# Tuning an antibody against TolB

The target, a TolB sequence from Alteribacillus bidgolensis: MAPERYEGEDGFFQIAAISAGSDIKEVCRNEAFHSLMPYGSRPQIIKTEIHSQEACFIFPSSDQPLELEEQTAFIVRYPSPVYIQDEQYNYFILWASKDEIHEFVSTLAFINT

The starting antibody Fv: VH: QVQLVQSGAEVKKPGSSVKVSCKASGGTLGRNPVSWVRQAPGQGLEWMGWIVPSYGLTNYAQKFQGRVIITADESSNTAYMELNSLKSEDTAVYYCAKEEEGKDDDGGSYSDGTFYIWGQGTMVTVSS VL: DIVLTQTPLSLPVSLGDQASISCRSSQSSVDDDGNSLLHWYLQKPGQSPKLLIYKASNRYSGVPDRFSGSGSGTDFTLKISRVEAEDLGVYFCSQIGWTGRLTFGAGTKLELK

Predicted complex (target, then binder):
């Protein structure tokens, strides 16, 4: 699904939903090593979790183009699939700068119980 | 070859705090996690948490959440572990440990939790 | 979080004996290539731990051939084919989970009878 981008004085963030398969490891790897190399040639994947859901951060290497503003990604599995216009989405992805990403992640919450 | 040199032994009273340093030489702290692991006298190893120095990203063991603060200062190539509200049960040797930086820069890697390099340890004694 | 159970906790031996140490994990953890993220350390008296075996079966540089690691999934074994005096100490297994958190086993003390 198309990402939504939000910009402010101190940075940006962008969010989307991903309909990829059931394995968080594959989803994180496919994003980090996307053929267009949005994270440079040597991205680093850091495993984590939030709210009991498996997640990862993706950090760029130093050769990432400057116009990407040190774009970093965070991917987490939804506790239950999300449906948008009859399509099923299993993962949430958030993009933000390296310095902002952890703060945005700390505000995430899942509404479904 | 990277080496980790830790600050000296400390004696503390209950209720106080301690901050242990871990300085890297022969390389940078880098993008791989630096962990803190403690060992009470005669006991096993207990993982406390890690920091990814380049990103400031931390992860703490549940037992220490709220009491431990792990930081890094890239300019001094030093990681720190601060433990607050000390109790006698916190008497231990505190180690820092680090994954070895690979020289192969062709692609990213996952952190594997493999500690190739350990500091010499810092004894912290908490006594009334 | 992962729980690692080592057996035995104490292993008295004579020099030249074979030794076998077990580590059982409450859950499997693997890298991208399917290698188990289960590692072994030796701590000799008065020393820091030192890496012995990584990813279940790979000997670290300088580790003698008498050490071998095996296992997959949740059951792992460290074997010493012929114990020497320098092998005495405490052996720990460790594992990192998808949460990014690590666990150590309680340790197995290899000591003379």

The site centers on target strand residues Gln44 to Glu49, with neighboring strands, loops and helices. Numbering runs sequentially along each chain, and residues marked heavy or light are the antibody's. All structures and binding effects here, however believable, are computed rather than measured.

## Round 1

Problem: Heavy Asn32 hydrogen-bonds to target Gln44, and heavy Gly108 pairs backbones with target Pro43. What does heavy Asn32→Thr/Gly108→Tyr do?

Solution: It is predicted to destabilize the complex. No reliable pose emerges, so the cause is unclear, and the start remains the running best.

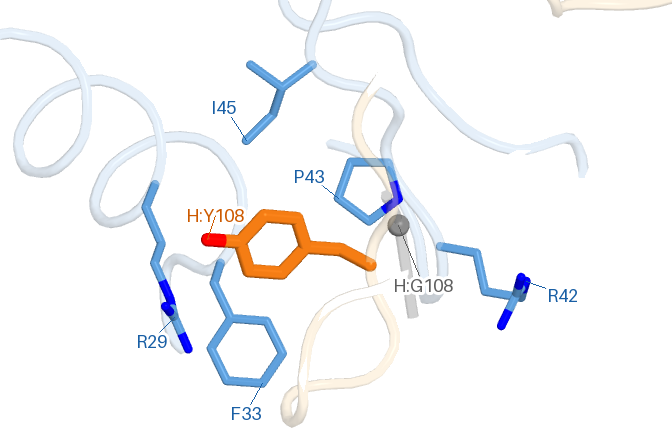
Heavy Gly108→Tyr near target Arg29, Phe33 and Pro43, with old side chains gray, new ones orange and target residues blue. Each close-up shows one of several predicted models, with close polar atoms joined by dashes; a bond that most other predictions lack is treated as absent in the text.

## Round 2

Problem: Heavy Gly107 grazes target Arg42. Light Trp98 lies against target Ile24, Lys25, Lys47 and Glu54, hydrogen-bonding to the Thr48 and Ala55 backbones. How does heavy Gly107→Arg/light Trp98→Ile fare?

Solution: Destabilization is predicted, and the pair is dropped. The pose is uncertain, but isoleucine probably cannot cover the same surface as tryptophan.

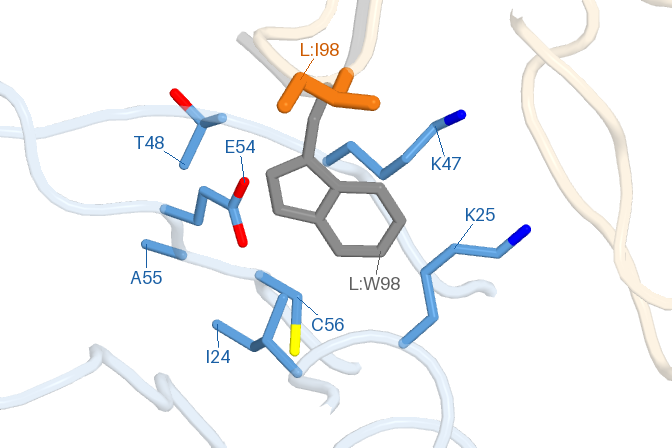
Light Trp98→Ile near target Ile24, Lys25, Lys47 and Glu54.

## Round 3

Problem: Heavy Arg31 hydrogen-bonds to target Arg42 and Gln44, while light Thr99 rests on target Glu49. What follows from heavy Arg31→Tyr/light Thr99→Leu?

Solution: The pair is predicted to destabilize the complex greatly and is discarded. There is no dependable pose to explain this, though both substitutions bring greasier groups to polar partners.

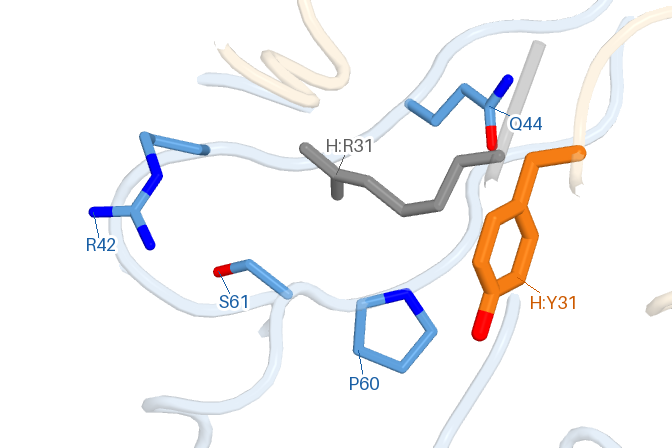
Heavy Arg31→Tyr near target Arg42 and Gln44.

## Round 4

Problem: Light Trp98 and Thr99 together span target Ile24, Lys25, Lys47 to Glu49, and Glu54. What about light Trp98→Tyr/Thr99→Met?

Solution: A large destabilization is predicted, so the start stands. The model settles on no clear pose. Tyrosine may be an inadequate stand-in for the indole, or methionine may suit Glu49 poorly.

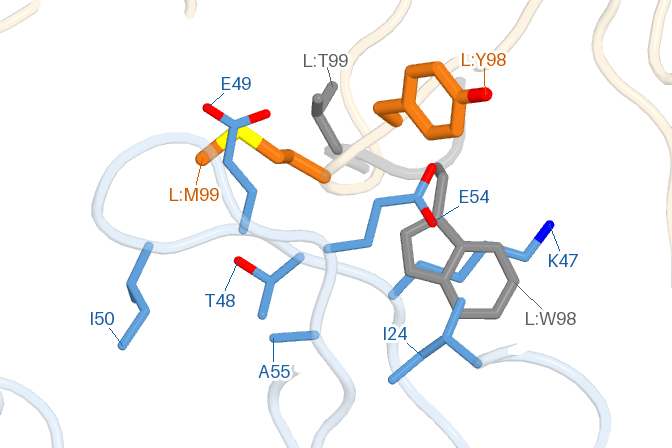
Light Trp98→Tyr/Thr99→Met, laid onto the earlier pose, near target Ile24, Lys47 and Glu49.

## Round 5

Problem: Heavy Tyr55 hydrogen-bonds to target Gln44 and leans on Phe59 and Lys98. Heavy Asp105 has no lasting contact. What does heavy Tyr55→Ser/Asp105→Glu bring?

Solution: This variant is predicted to destabilize the complex and is set aside. Its pose is unresolved, but losing the aromatic ring is a plausible cost.

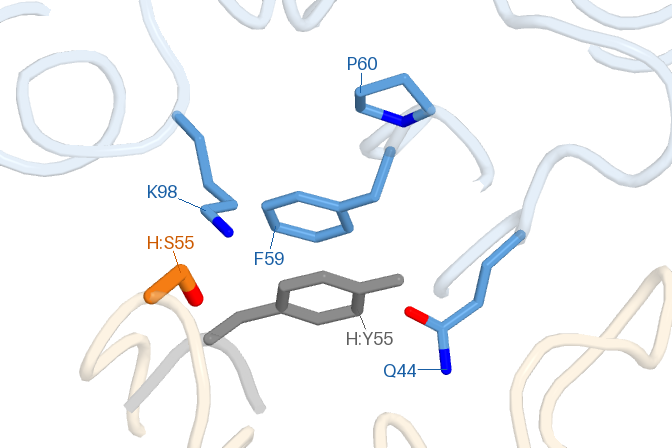
Heavy Tyr55→Ser near target Gln44, Phe59 and Lys98.

## Round 6

Problem: Heavy Pro53 makes no steady contact, and heavy Leu57 touches target Ile46 and Phe57. How does heavy Pro53→Ala/Leu57→Ile compare?

Solution: It is predicted to stabilize the complex and becomes the running best. Heavy Ile57 keeps both contacts and adds target Phe59 and His102, suggesting a closer hydrophobic fit. Heavy Ala53 stays off the target but could contribute through loop shape.

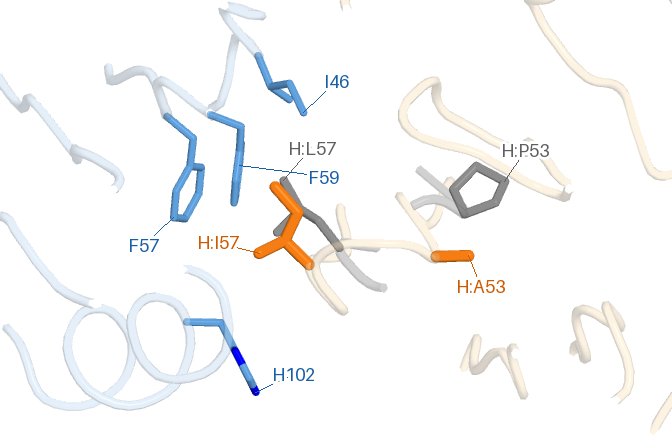
Heavy Pro53→Ala/Leu57→Ile with target Ile46, Phe57, Phe59 and His102.

## Round 7

Problem: Heavy Tyr55 now sits against target Ile46, Phe59 and Lys98, while heavy Gly108 skims Pro43 and Gln44. What happens with heavy Tyr55→Gln/Gly108→Arg?

Solution: The prediction is a destabilized complex, so round 6 stands. Heavy Gln55 still touches target Ile46 and Phe59 and hydrogen-bonds to Gln44, Lys98 and His102. Heavy Arg108 reaches target Phe33. These contacts do not explain the loss, though the ring may again be missed.

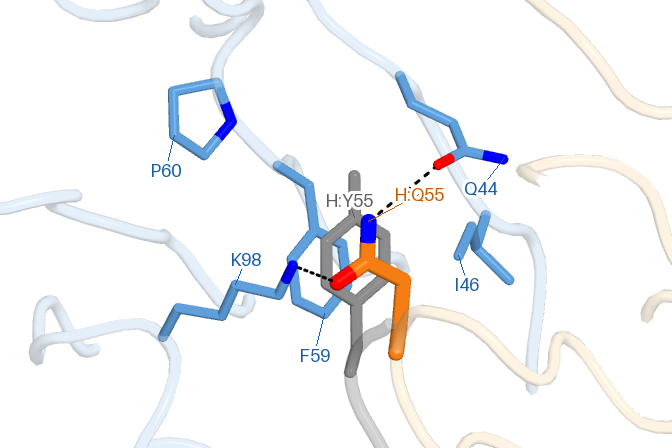
Heavy Tyr55→Gln near target Gln44, Ile46, Phe59 and Lys98.

## Round 8

Problem: Heavy Val52 contacts target Ile46, and heavy Gly108 brushes Pro43 and Gln44. Where does heavy Val52→Glu/Gly108→Leu lead?

Solution: It is predicted to destabilize the complex and is not kept. Heavy Leu108 meets target Arg29, Ala32 and Pro43, while heavy Glu52 stays on target Ile46. Placing a charge against that hydrophobic side chain may outweigh the added packing.

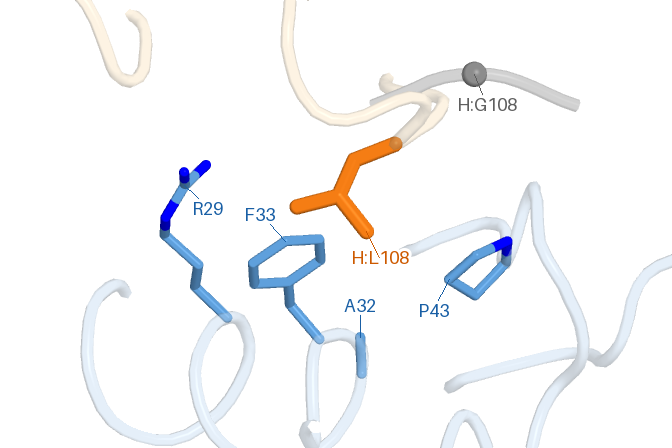
Heavy Gly108→Leu near target Arg29, Ala32 and Pro43, with the old binder laid onto the new pose.

## Round 9

Problem: Heavy Ser54 grazes target Lys98, and light Thr99 rests on target Glu49. What is the effect of heavy Ser54→Trp/light Thr99→Ser?

Solution: Stabilization is predicted, giving a new running best. Both positions keep much the same contacts, but light Trp98 regains its backbone hydrogen bond with target Thr48. The smaller serine may let the loop settle, though either substitution could be responsible.

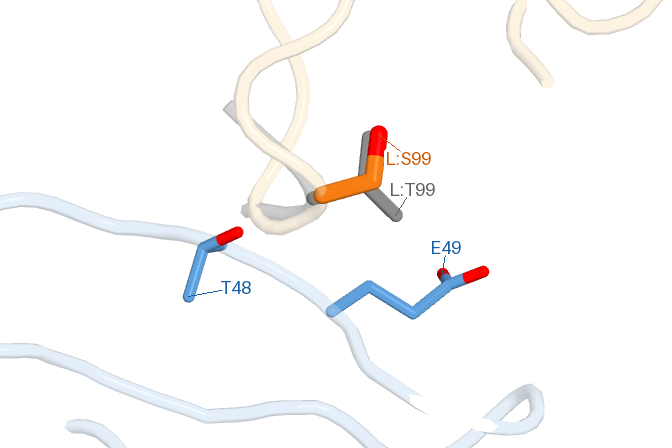
Light Thr99→Ser beside target Thr48 and Glu49.

## Round 10

Problem: Heavy Gly108 skims target Pro43 to Ile45, and light Gly100 skims target Lys47 and Thr48. How does heavy Gly108→Tyr/light Gly100→Thr turn out?

Solution: The pair is predicted to destabilize the complex sharply, leaving round 9 in place. No convincing pose forms. Tyrosine may be too bulky here, or the light loop may need glycine's flexibility.

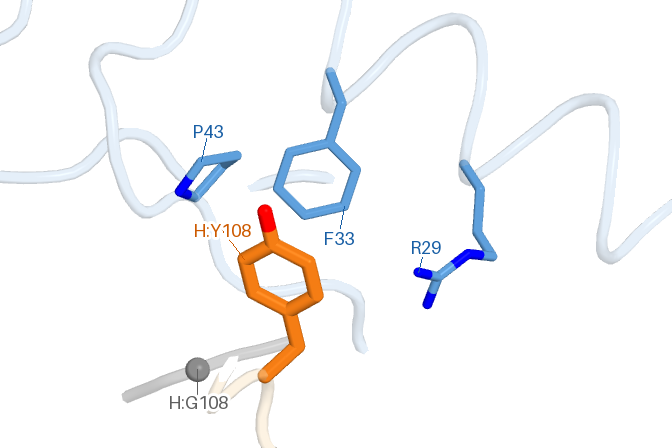
Heavy Gly108→Tyr near target Arg29, Phe33 and Pro43.

## Round 11

Problem: Heavy Tyr110 lies on target Ile45 and Lys47, which heavy Ser111 only brushes. What comes of heavy Tyr110→Glu/Ser111→Asn?

Solution: This is predicted to stabilize the complex greatly and becomes the running best. Heavy Glu110 forms salt bridges with target Arg29 and Lys47. Heavy Asn111 pairs backbones with target Ile45, packs against Ile46 and hydrogen-bonds with Lys47. Matched charges and strand pairing likely outweigh the losses, which include light Asp32's salt bridge to target Arg29.

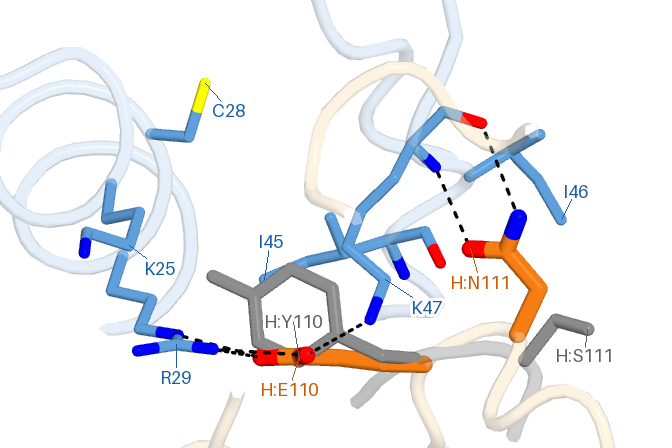
Heavy Tyr110→Glu/Ser111→Asn with target Arg29, Ile45, Ile46 and Lys47.

## Round 12

Problem: Heavy Asn111 engages target Ile45 to Lys47, and light Trp98 nestles among target Ile24, Lys25, Cys28, Arg29, Ile45, Lys47 and Glu54. What about heavy Asn111→Phe/light Trp98→Arg?

Solution: Severe destabilization is predicted, so round 11 stands. Heavy Phe111 hardly reaches target Ile45, and light Arg98 holds only target Glu54. Its new salt bridge apparently cannot repay the lost packing and hydrogen bonds.

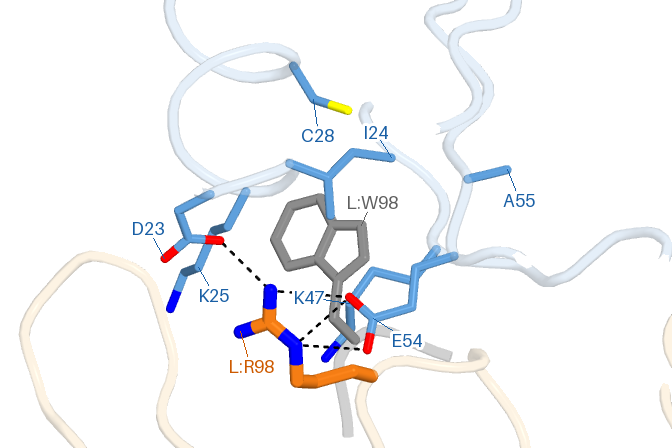
Light Trp98→Arg near target Ile24, Cys28, Lys47 and Glu54.

## Round 13

Problem: Heavy Pro33 has no steady contact, and heavy Gly108 grazes target Arg42 and Pro43. What does heavy Pro33→Val/Gly108→Val do?

Solution: Predicted stability is about unchanged, and the running best stays. Heavy Val33 brushes target Ile46, and the heavy Val108 backbone hydrogen-bonds to target Gln44. Heavy Arg31 and Tyr55 lose contacts with that same Gln44, so gains and losses may cancel.

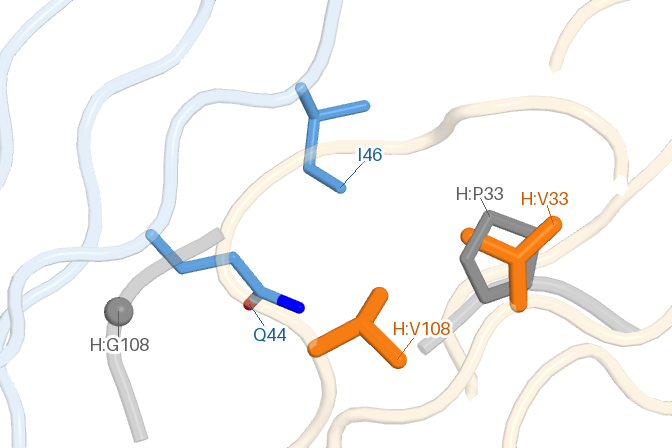
Heavy Pro33→Val/Gly108→Val near target Gln44 and Ile46, with the old binder laid onto the new pose.

## Round 14

Problem: Heavy Asn111 holds target Ile45 to Lys47, while light Ser99 pairs backbones with target Glu49. How does heavy Asn111→Ser/light Ser99→Val fare?

Solution: It is predicted to destabilize the complex greatly and is dropped. Heavy Ser111 loses steady contact, and heavy Ser109 no longer pairs with target Ile45. Light Val99 touches target Thr48, Glu49 and Glu54 but lacks the backbone bond. Both loops seem to lose their hold on the strand.

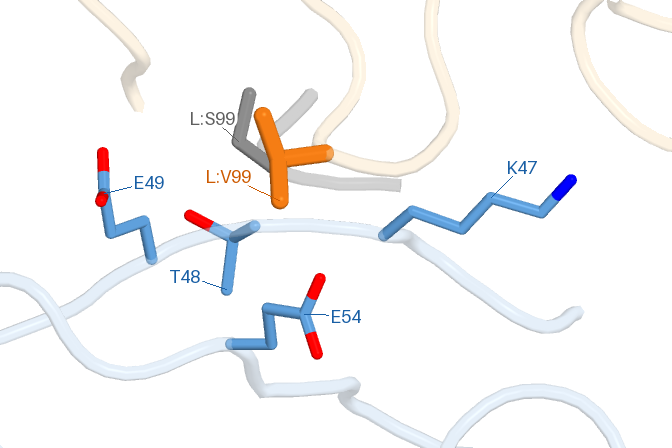
Light Ser99→Val near target Thr48, Glu49 and Glu54.

## What this target wants

The overall best comes from round 11 and carries heavy Pro53→Ala/Ser54→Trp/Leu57→Ile/Tyr110→Glu/Ser111→Asn and light Thr99→Ser. It is predicted to form a far more stable complex than the start, with a confidently modelled interface.

Its sequence: VH: QVQLVQSGAEVKKPGSSVKVSCKASGGTLGRNPVSWVRQAPGQGLEWMGWIVAWYGITNYAQKFQGRVIITADESSNTAYMELNSLKSEDTAVYYCAKEEEGKDDDGGSENDGTFYIWGQGTMVTVSS VL: DIVLTQTPLSLPVSLGDQASISCRSSQSSVDDDGNSLLHWYLQKPGQSPKLLIYKASNRYSGVPDRFSGSGSGTDFTLKISRVEAEDLGVYFCSQIGWSGRLTFGAGTKLELK

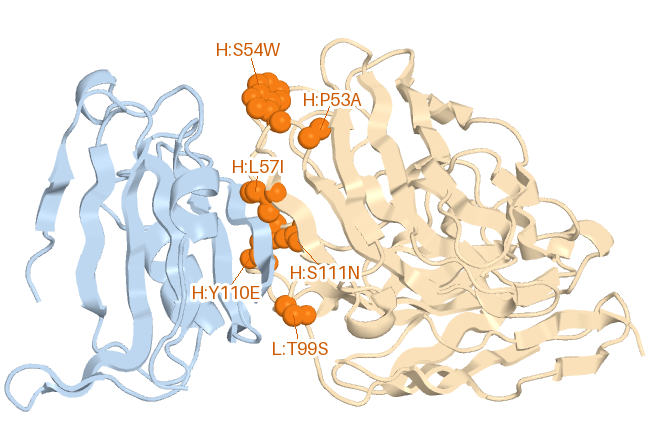
The final complex, with the target pale blue, the binder pale orange and changed side chains as orange spheres.

The predictions favor hydrogen bonds along the target's Gln44 to Glu49 strand, supplied by heavy Arg31, Ser109 and Asn111 and a small, polar light Ser99. They favor complementary charges too: heavy Glu110 between target Arg29 and Lys47, heavy Asp106 at target Arg42, and light Arg101 at target Glu49.

The target's Ile46, Phe57 and Phe59 patch suits hydrophobic and aromatic side chains, here heavy Trp50, Val52, Tyr55 and Ile57. The surface around target Ile24 and Cys28 suits the broad ring of light Trp98.

Substitutions came in pairs, so individual blame is tentative. Still, the predictions argue against replacing light Trp98, heavy Tyr55 or heavy Asn111, and against a charge at heavy 52, a hydrophobic residue at light 99, or anything larger than valine at heavy 108.